The target is a bacterial NIL domain-containing protein. Its binding site runs along the edge of a beta sheet and takes in the neighbouring helical and loop residues.

Target sequence: MSATIRKLTMSFPQKLIREPILHNISMKFGVVFNISRANVNDEMGYLELSLEGTDEALDQAIKYLSERGVTITES

The starting minibinder, 70 residues long: SVNEIIQAILELQEKLPKKGGSFSIEATLNPEDRGSFRIEIKHGNKPPVVLEADTAEEILEKLKKYIESL

A model of the two together, with the target as the first chain:
């Protein structure tokens, strides 16, 4: 099993901005994240980031984020 | 660190709505792509404010000074 890096964009409603969702996926699935861009306005938050981990861990992390209401686009 | 910059952005996004008007904060936090850190702040009808720096510590200091001036 080798690690891969996926580049993602995440958008989410304002209420999720203060939740530790990235910390949670790191702790739960053992993925490493690195944020490269952040946009925050009145209505929503938007992040560009990379996630590093096994494909299985990344699939689980992305599913978790989707279930919490995060819209994810892979690049 | 980038984590400290994100925390300062969260503090800013809490303070700007209290001053009235709409806001937007855009941060570029990967100097490998641009050679520098950049934060653009738009608030109401005011001209955008752009903060730039070569290091995470320097951009954090500039961001904190902006927050202090509000």
């Amino acid at each position: 099993m080798s690690a891969t890096i996926r580049k993602l964009t995440m958008s989410f409603p304002q209420k999720l901005i203060r939740e530790p969702i990235l910390h949670n996926i790191s702790m739960k699935f053992g993925v490493v994240f690195n944020i490269s861009r952040a946009n925050v306005n009145d209505e929503m938050g938007y992040l560009e980031l990379s996630l590093e981990g096994t494909d299985e861990a990344l699939d689980q992390a992305i599913k978790y984020l989707s279930e919490r209401g995060v819209t994810i686009t892979e690049s | 660190s980038v984590n400290e910059i994100i925390q300062a952005i969260l503090e800013l996004q809490e303070k700007l709505p209290k001053k009235g008007g709409s806001f937007s904060i855009e941060a570029t936090l990967n100097p490998e792509d641009r050679g520098s850190f950049r934060i653009e702040i738009k608030h109401g009808n005011k001209p955008p404010v752009v903060l730039e720096a070569d290091t995470a510590e320097e951009i954090l200091e500039k961001l904190k000074k902006y927050i202090e001036s509000l």

All structures and binding outcomes here come from computation, and none has been measured.

The binder's first strand and the loop after it pair with the target's sheet: I25, A27 and L29 make backbone hydrogen bonds with target V40, A38 and S36, respectively. From the binder's first helix, I6 rests on target I35, Q13 hydrogen-bonds to target Q14, and E14 forms a salt bridge with target R18. Each design is built on and compared with the current lead, initially this starting binder.

The first design makes two swaps in the binder's strand, F23L and I25L. F23 lies against target V40, N41 and D42, and I25 pairs with V40. The model expects binding to fall. It cannot place the variant reliably on the target, so no contacts explain the loss, and neither swap can be blamed alone.

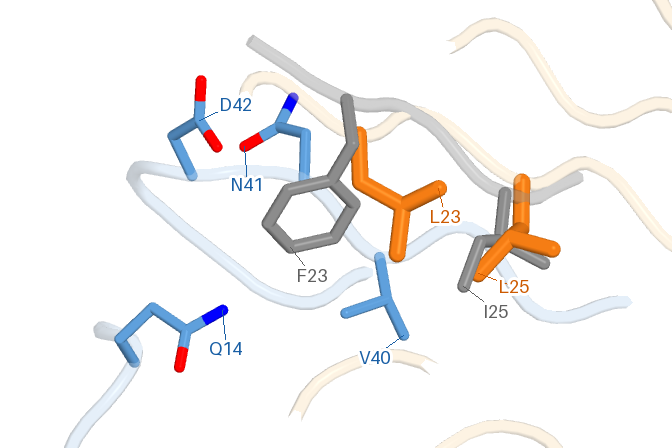
F23L and I25L laid onto the earlier pose, with old side chains gray, new ones orange, and target Q14, V40, N41 and D42 blue. Here and below, any dashes link polar atoms that lie close in one sampled model; some don't hold up in repeat predictions, and the text doesn't count them.

L10F enlarges a helix residue that only grazes target I17. Placed in the current lead, it leaves predicted binding about where it was. The ring settles against I17, and binder N3 and Q13 gain packing on target F33 and Q14, but these contacts apparently add little. L10 stays.

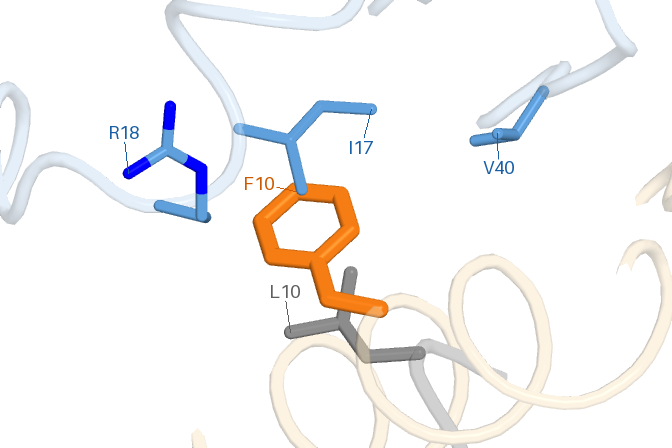
L10F beside target I17, R18 and V40.

Next come V2S, at the start of the helix, and S24N, in the strand. V2 brushes target I35, and S24 brushes target V40 and N41. The predicted consequence is that binding improves, and this design becomes the current lead. S2 hydrogen-bonds to target N34 and the backbone of I35, while N24 hydrogen-bonds to target N39 and lies against N41. Binder N3 also gains target F33, though E26 loses its packing on N39. Turning glancing contacts into hydrogen bonds probably helps, but the credit cannot be divided between the swaps.

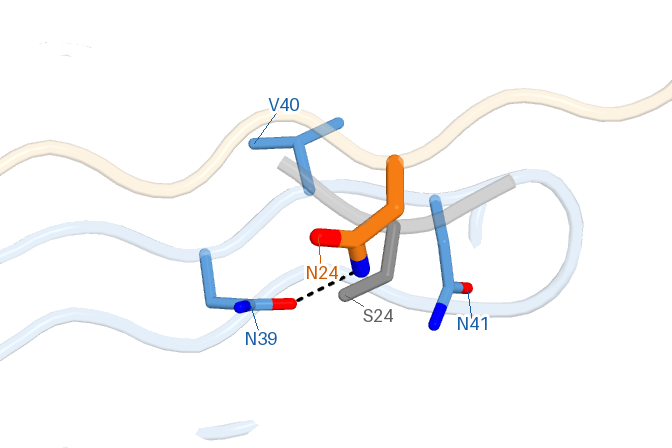
S24N with target N39, V40 and N41.

I25V and E26S shorten adjacent strand residues. I25 pairs with target V40, and E26 now only skims target A38 and N39. Carrying both swaps, the binder is predicted to attach less firmly, so they are dropped. V25 keeps the backbone pairing and S26 even adds a hydrogen bond to N39, which leaves the loss unexplained by the contacts.

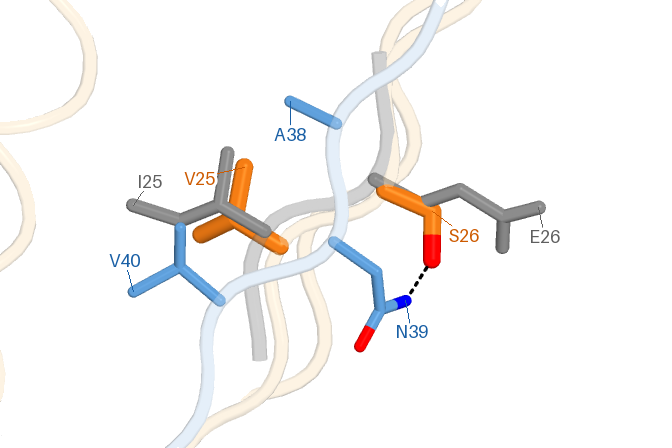
I25V and E26S opposite target A38, N39 and V40.

F23S removes the ring that covers target V40, N41 and D42, while L29V alters the loop residue paired with target S36. With these introduced, computed affinity falls. S23 hydrogen-bonds to D42 but loses the packing, and V29 keeps S36 while adding target I35. The binder's helix contacts also rearrange, losing hydrogen bonds to target N34 and Q14. The missing ring is a plausible cause, though this design does not isolate it.

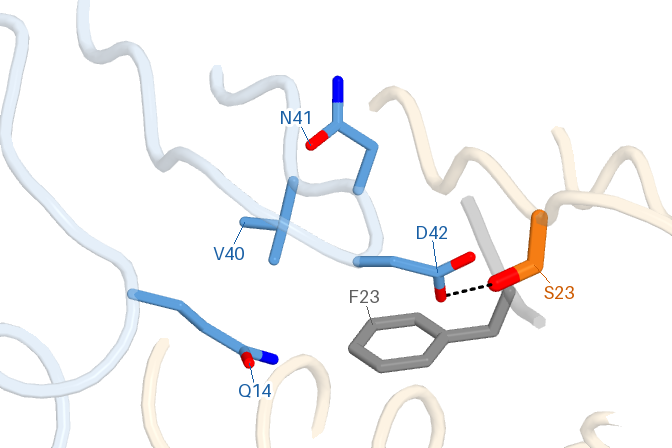
F23S near target Q14, V40, N41 and D42.

N30D puts a negative charge on a loop residue that touches target S36 and shares a backbone hydrogen bond with it. If this swap were made, binding would be expected to change little. D30 has no stable contact with the target, suggesting that the asparagine's contribution is small. The current lead keeps N30.

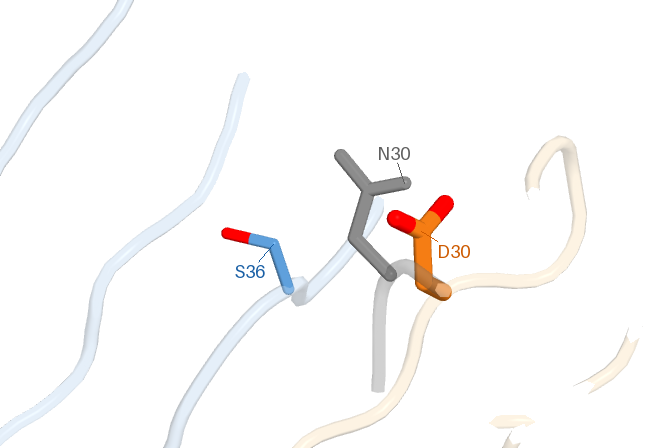
N30D and target S36.

S2F replaces the helix serine that hydrogen-bonds to target N34 and I35. For this swap, the model expects binding to fall. F2 merely grazes target F33, and binder Q13 loses its packing on target I17. The ring probably gives too little in return for the hydrogen bonds, and S2 is retained.

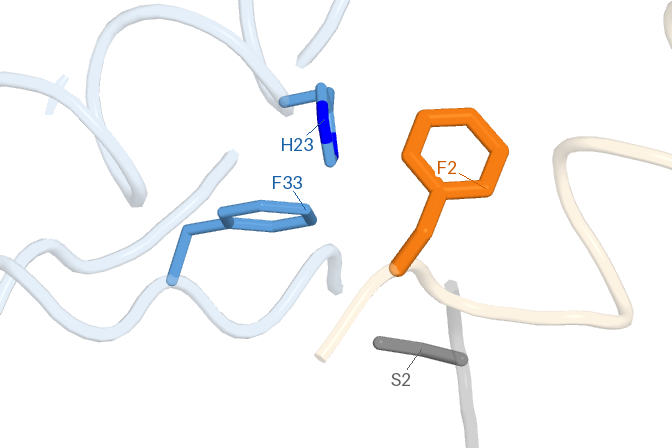
S2F with target H23 and F33, the old binder laid onto the new pose.

I6V trims the helix residue resting on target I35, and L29Q makes the loop residue against target S36 polar. Together they shift predicted binding unfavorably. V6 touches target L22 and I35, Q29 keeps the backbone bond to S36 but loses the packing, and binder T28 gains target R37. Less hydrophobic bulk at either position could be responsible.

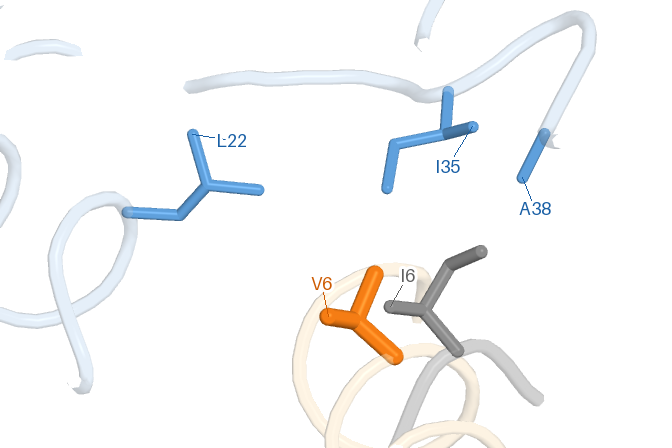
I6V among target L22, I35 and A38.

I9F and A27V add bulk to the helix and the strand. I9 lightly touches target V40, and A27 pairs with target A38. In the prediction, binding worsens. F9 reaches target I35 and A38, and V27 adds packing on A38. Other contacts appear too, but binder S2 and Q13 lose their hydrogen bonds to target I35 and Q14, and N3 leaves target F33. The larger side chains may push the helix out of its earlier seat.

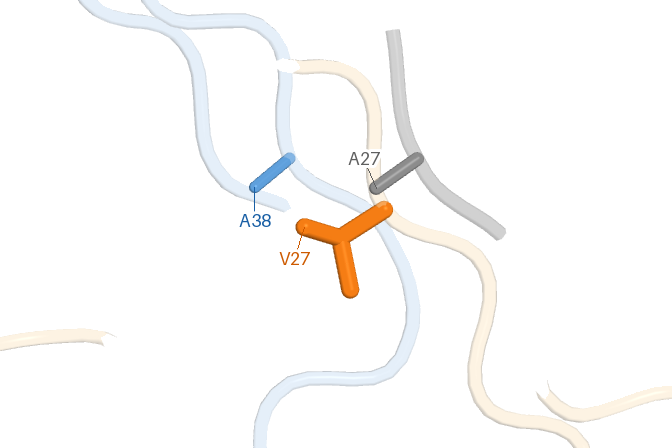
A27V facing target A38.

F23M puts a flexible hydrophobic chain in place of the strand's ring over target V40, N41 and D42. Carrying it, the binder is predicted to attach about as firmly, and F23 stays. M23 retains the packing and backbone hydrogen bond with D42 but gives up V40 and N41. Binder Q13 loses packing too, although new hydrogen bonds from Q13 to target N41 and from T28 to target R37 may compensate.

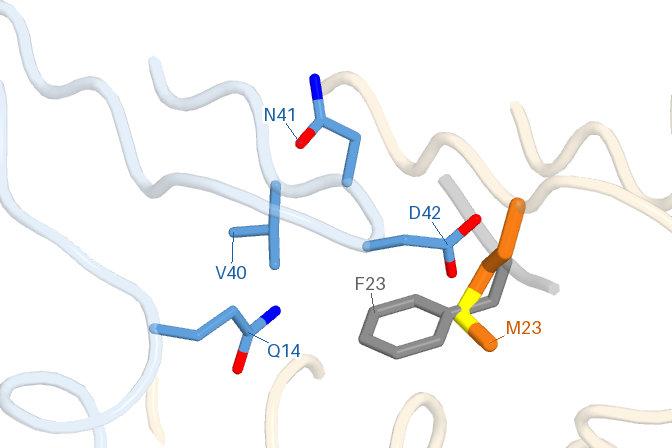
F23M alongside target Q14, V40, N41 and D42.

T28K changes a strand residue in faint contact with target S36 and R37. With the lysine introduced, modelled affinity holds roughly steady, and the swap is not kept. K28 lies along R37, bringing two positive charges close together, so packing and repulsion may cancel.

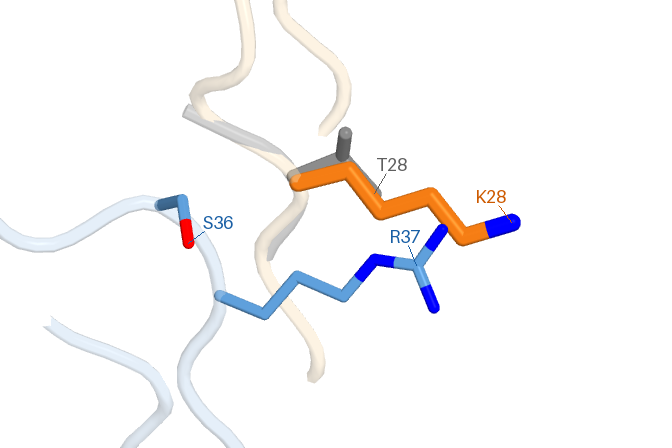
T28K next to target S36 and R37.

E26D shortens by one carbon the acidic strand residue that skims target A38 and N39. This swap would be expected to improve binding, and it joins the current lead. D26 forms a salt bridge with target R37 and a hydrogen bond to N39. The shorter chain seems to hold its carboxylate where it can serve both partners. The earlier serine here, tested alongside I25V, also reached N39 but had no charge to offer R37.

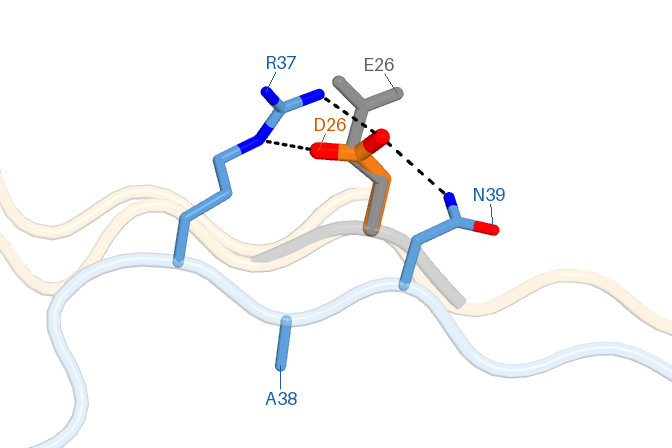
E26D with target R37, A38 and N39.

S22Y enlarges a loop residue that grazes target D42, and F23N replaces the adjacent ring on target V40, N41 and D42. For this pair, the model expects weaker binding. Y22 finds no lasting contact, N23 scarcely reaches the ring's former partners, and binder N24 loses its packing on N41. Lost packing around position 23 is again a likely factor, despite new contacts from binder I9 and Q13, though the tyrosine may share the blame.

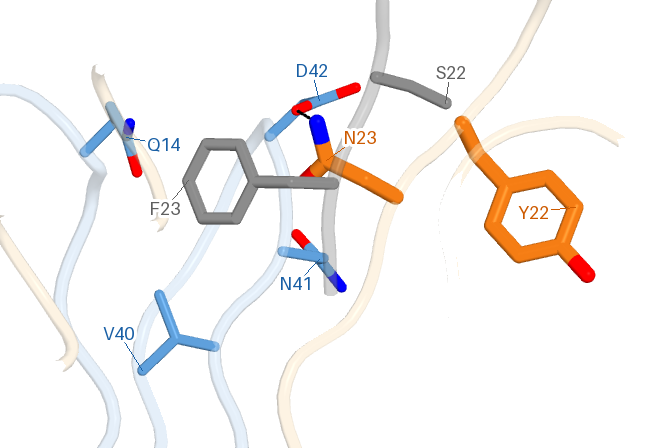
S22Y and F23N near target Q14, V40, N41 and D42.

S36L changes the binder's own S36, a loop residue with no consistent target contact. Placed in the current lead, it leaves computed binding essentially unchanged and is set aside. The leucine also fails to engage the target, which probably explains the result, although binder S2 loses its hydrogen bond to target I35.

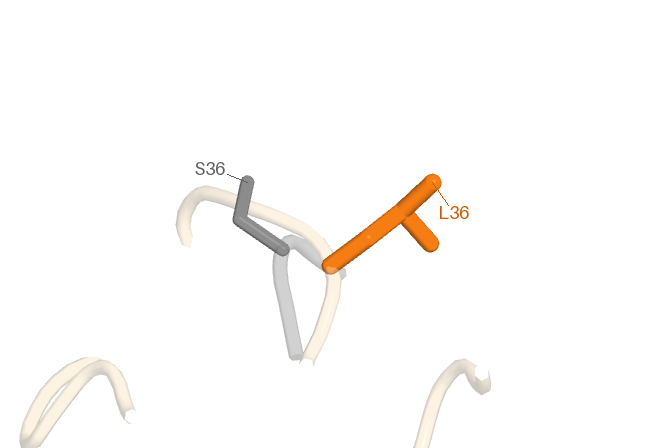
Binder S36L, with no target residue close enough to be drawn.

D26E restores glutamate where aspartate engages target R37 and N39, and A27G removes the methyl from the strand residue paired with target A38. The predicted consequence is far worse binding, with no dependable pose from which to read contacts. Earlier designs dock with E26, so the reversal seems unlikely to be the whole cause. Glycine is flexible and may destabilize the pairing strand, but it is not tested alone.

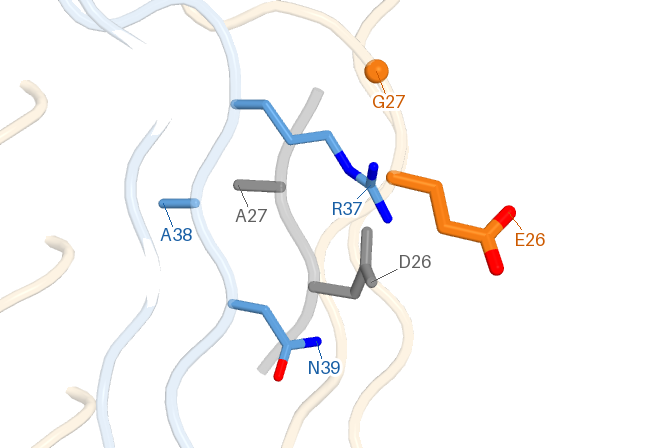
D26E and A27G laid onto the earlier pose, with target R37, A38 and N39.

S22N lengthens the loop residue that just reaches target D42. With it, the binder is expected to attach with much the same firmness, so S22 remains. N22 rests against D42 and binder N30 gains a backbone bond with target S36, while S2 loses its bond to target I35. These changes may offset one another.

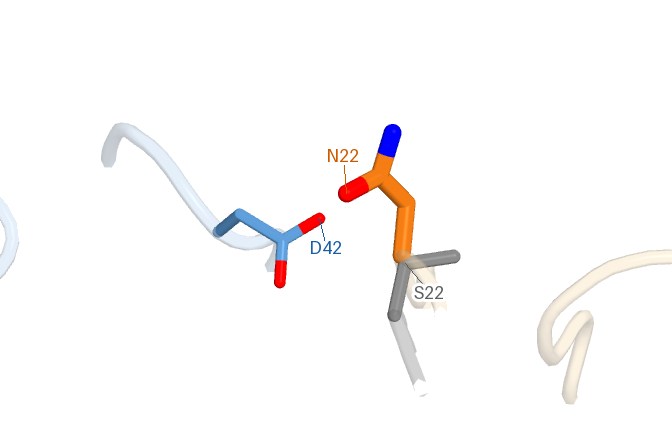
S22N beside target D42.

F23I substitutes a beta-branched side chain for the strand's ring against target V40, N41 and D42. With it introduced, predicted affinity drops. I23 keeps the backbone hydrogen bond to D42 but none of the packing, while binder I9 gains V40. Since methionine is tolerated and still lies against D42, reach and shape appear to matter here beyond hydrophobicity alone.

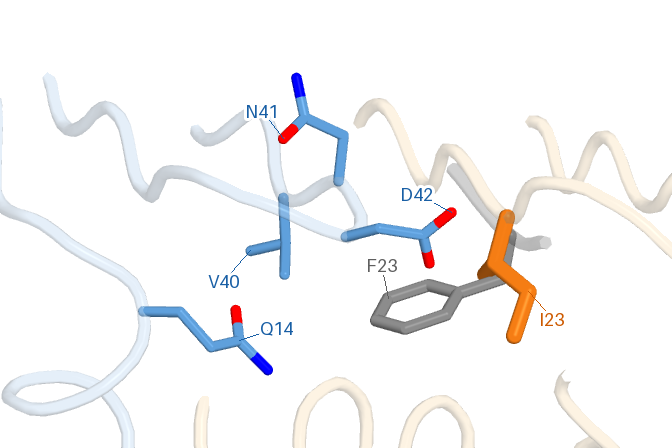
F23I with target Q14, V40, N41 and D42.

I6W places a large aromatic group on the helix, where isoleucine packs only against target I35. If this swap is made, binding is predicted to improve, and the design becomes the current lead. W6 contacts target F12, I35, A38, V40 and L47. The indole probably fills a hydrophobic patch that isoleucine, and the valine tried earlier, are too small to cover. That appears to outweigh the packing lost by binder Q13 on target V40 and by N24 on target N41.

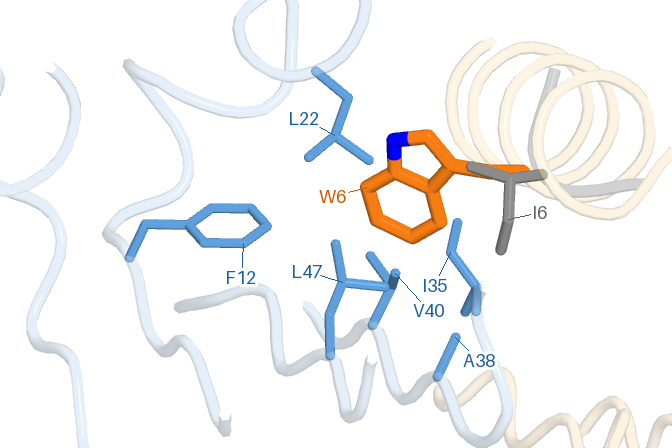
I6W among target F12, L22, I35, A38, V40 and L47.

The best design overall carries V2S, I6W, S24N and E26D. It is predicted to bind far better than the starting binder, and its interface is modelled with confidence.

Final sequence: SSNEIWQAILELQEKLPKKGGSFNIDATLNPEDRGSFRIEIKHGNKPPVVLEADTAEEILEKLKKYIESL

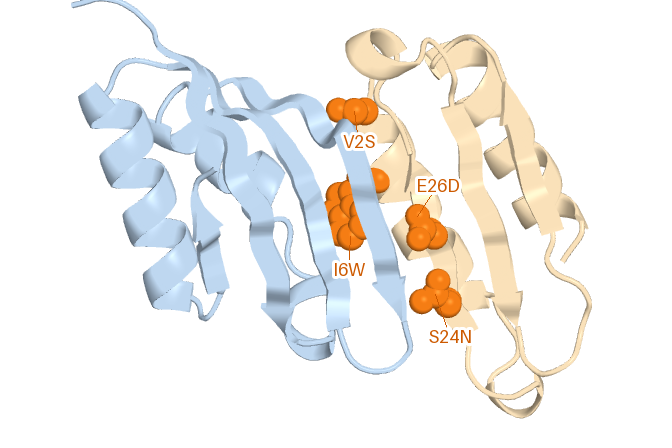
The final complex, with the target pale blue, the binder pale orange, and side chains that differ from the start as orange spheres.

The predictions favor a binder that extends the target's sheet and covers the adjoining hydrophobic surface with a helix. Binder I25, A27 and L29 supply the backbone pairing with target V40, A38 and S36. Along that strand, the preferred side chains are a short acid at 26 for target R37 and N39, and phenylalanine at 23 for target V40 to D42, with methionine an acceptable substitute. On the helix, position 6 favors tryptophan, large enough to reach target F12 and L47, while Q13 and E14 supply polar contacts to target Q14 and R18. The hydrogen-bonding residues S2 and N24 are favored as a pair.

The predictions argue against phenylalanine at binder position 2 and isoleucine at 23. On the less direct evidence of paired swaps, they also discourage small polar residues at 23, glycine at 27, added bulk at 9 and 27 together, and the replacements tried at 25 and 29. The single swaps at binder positions 10, 22, 28, 30 and 36 make little predicted difference, even where they add a contact.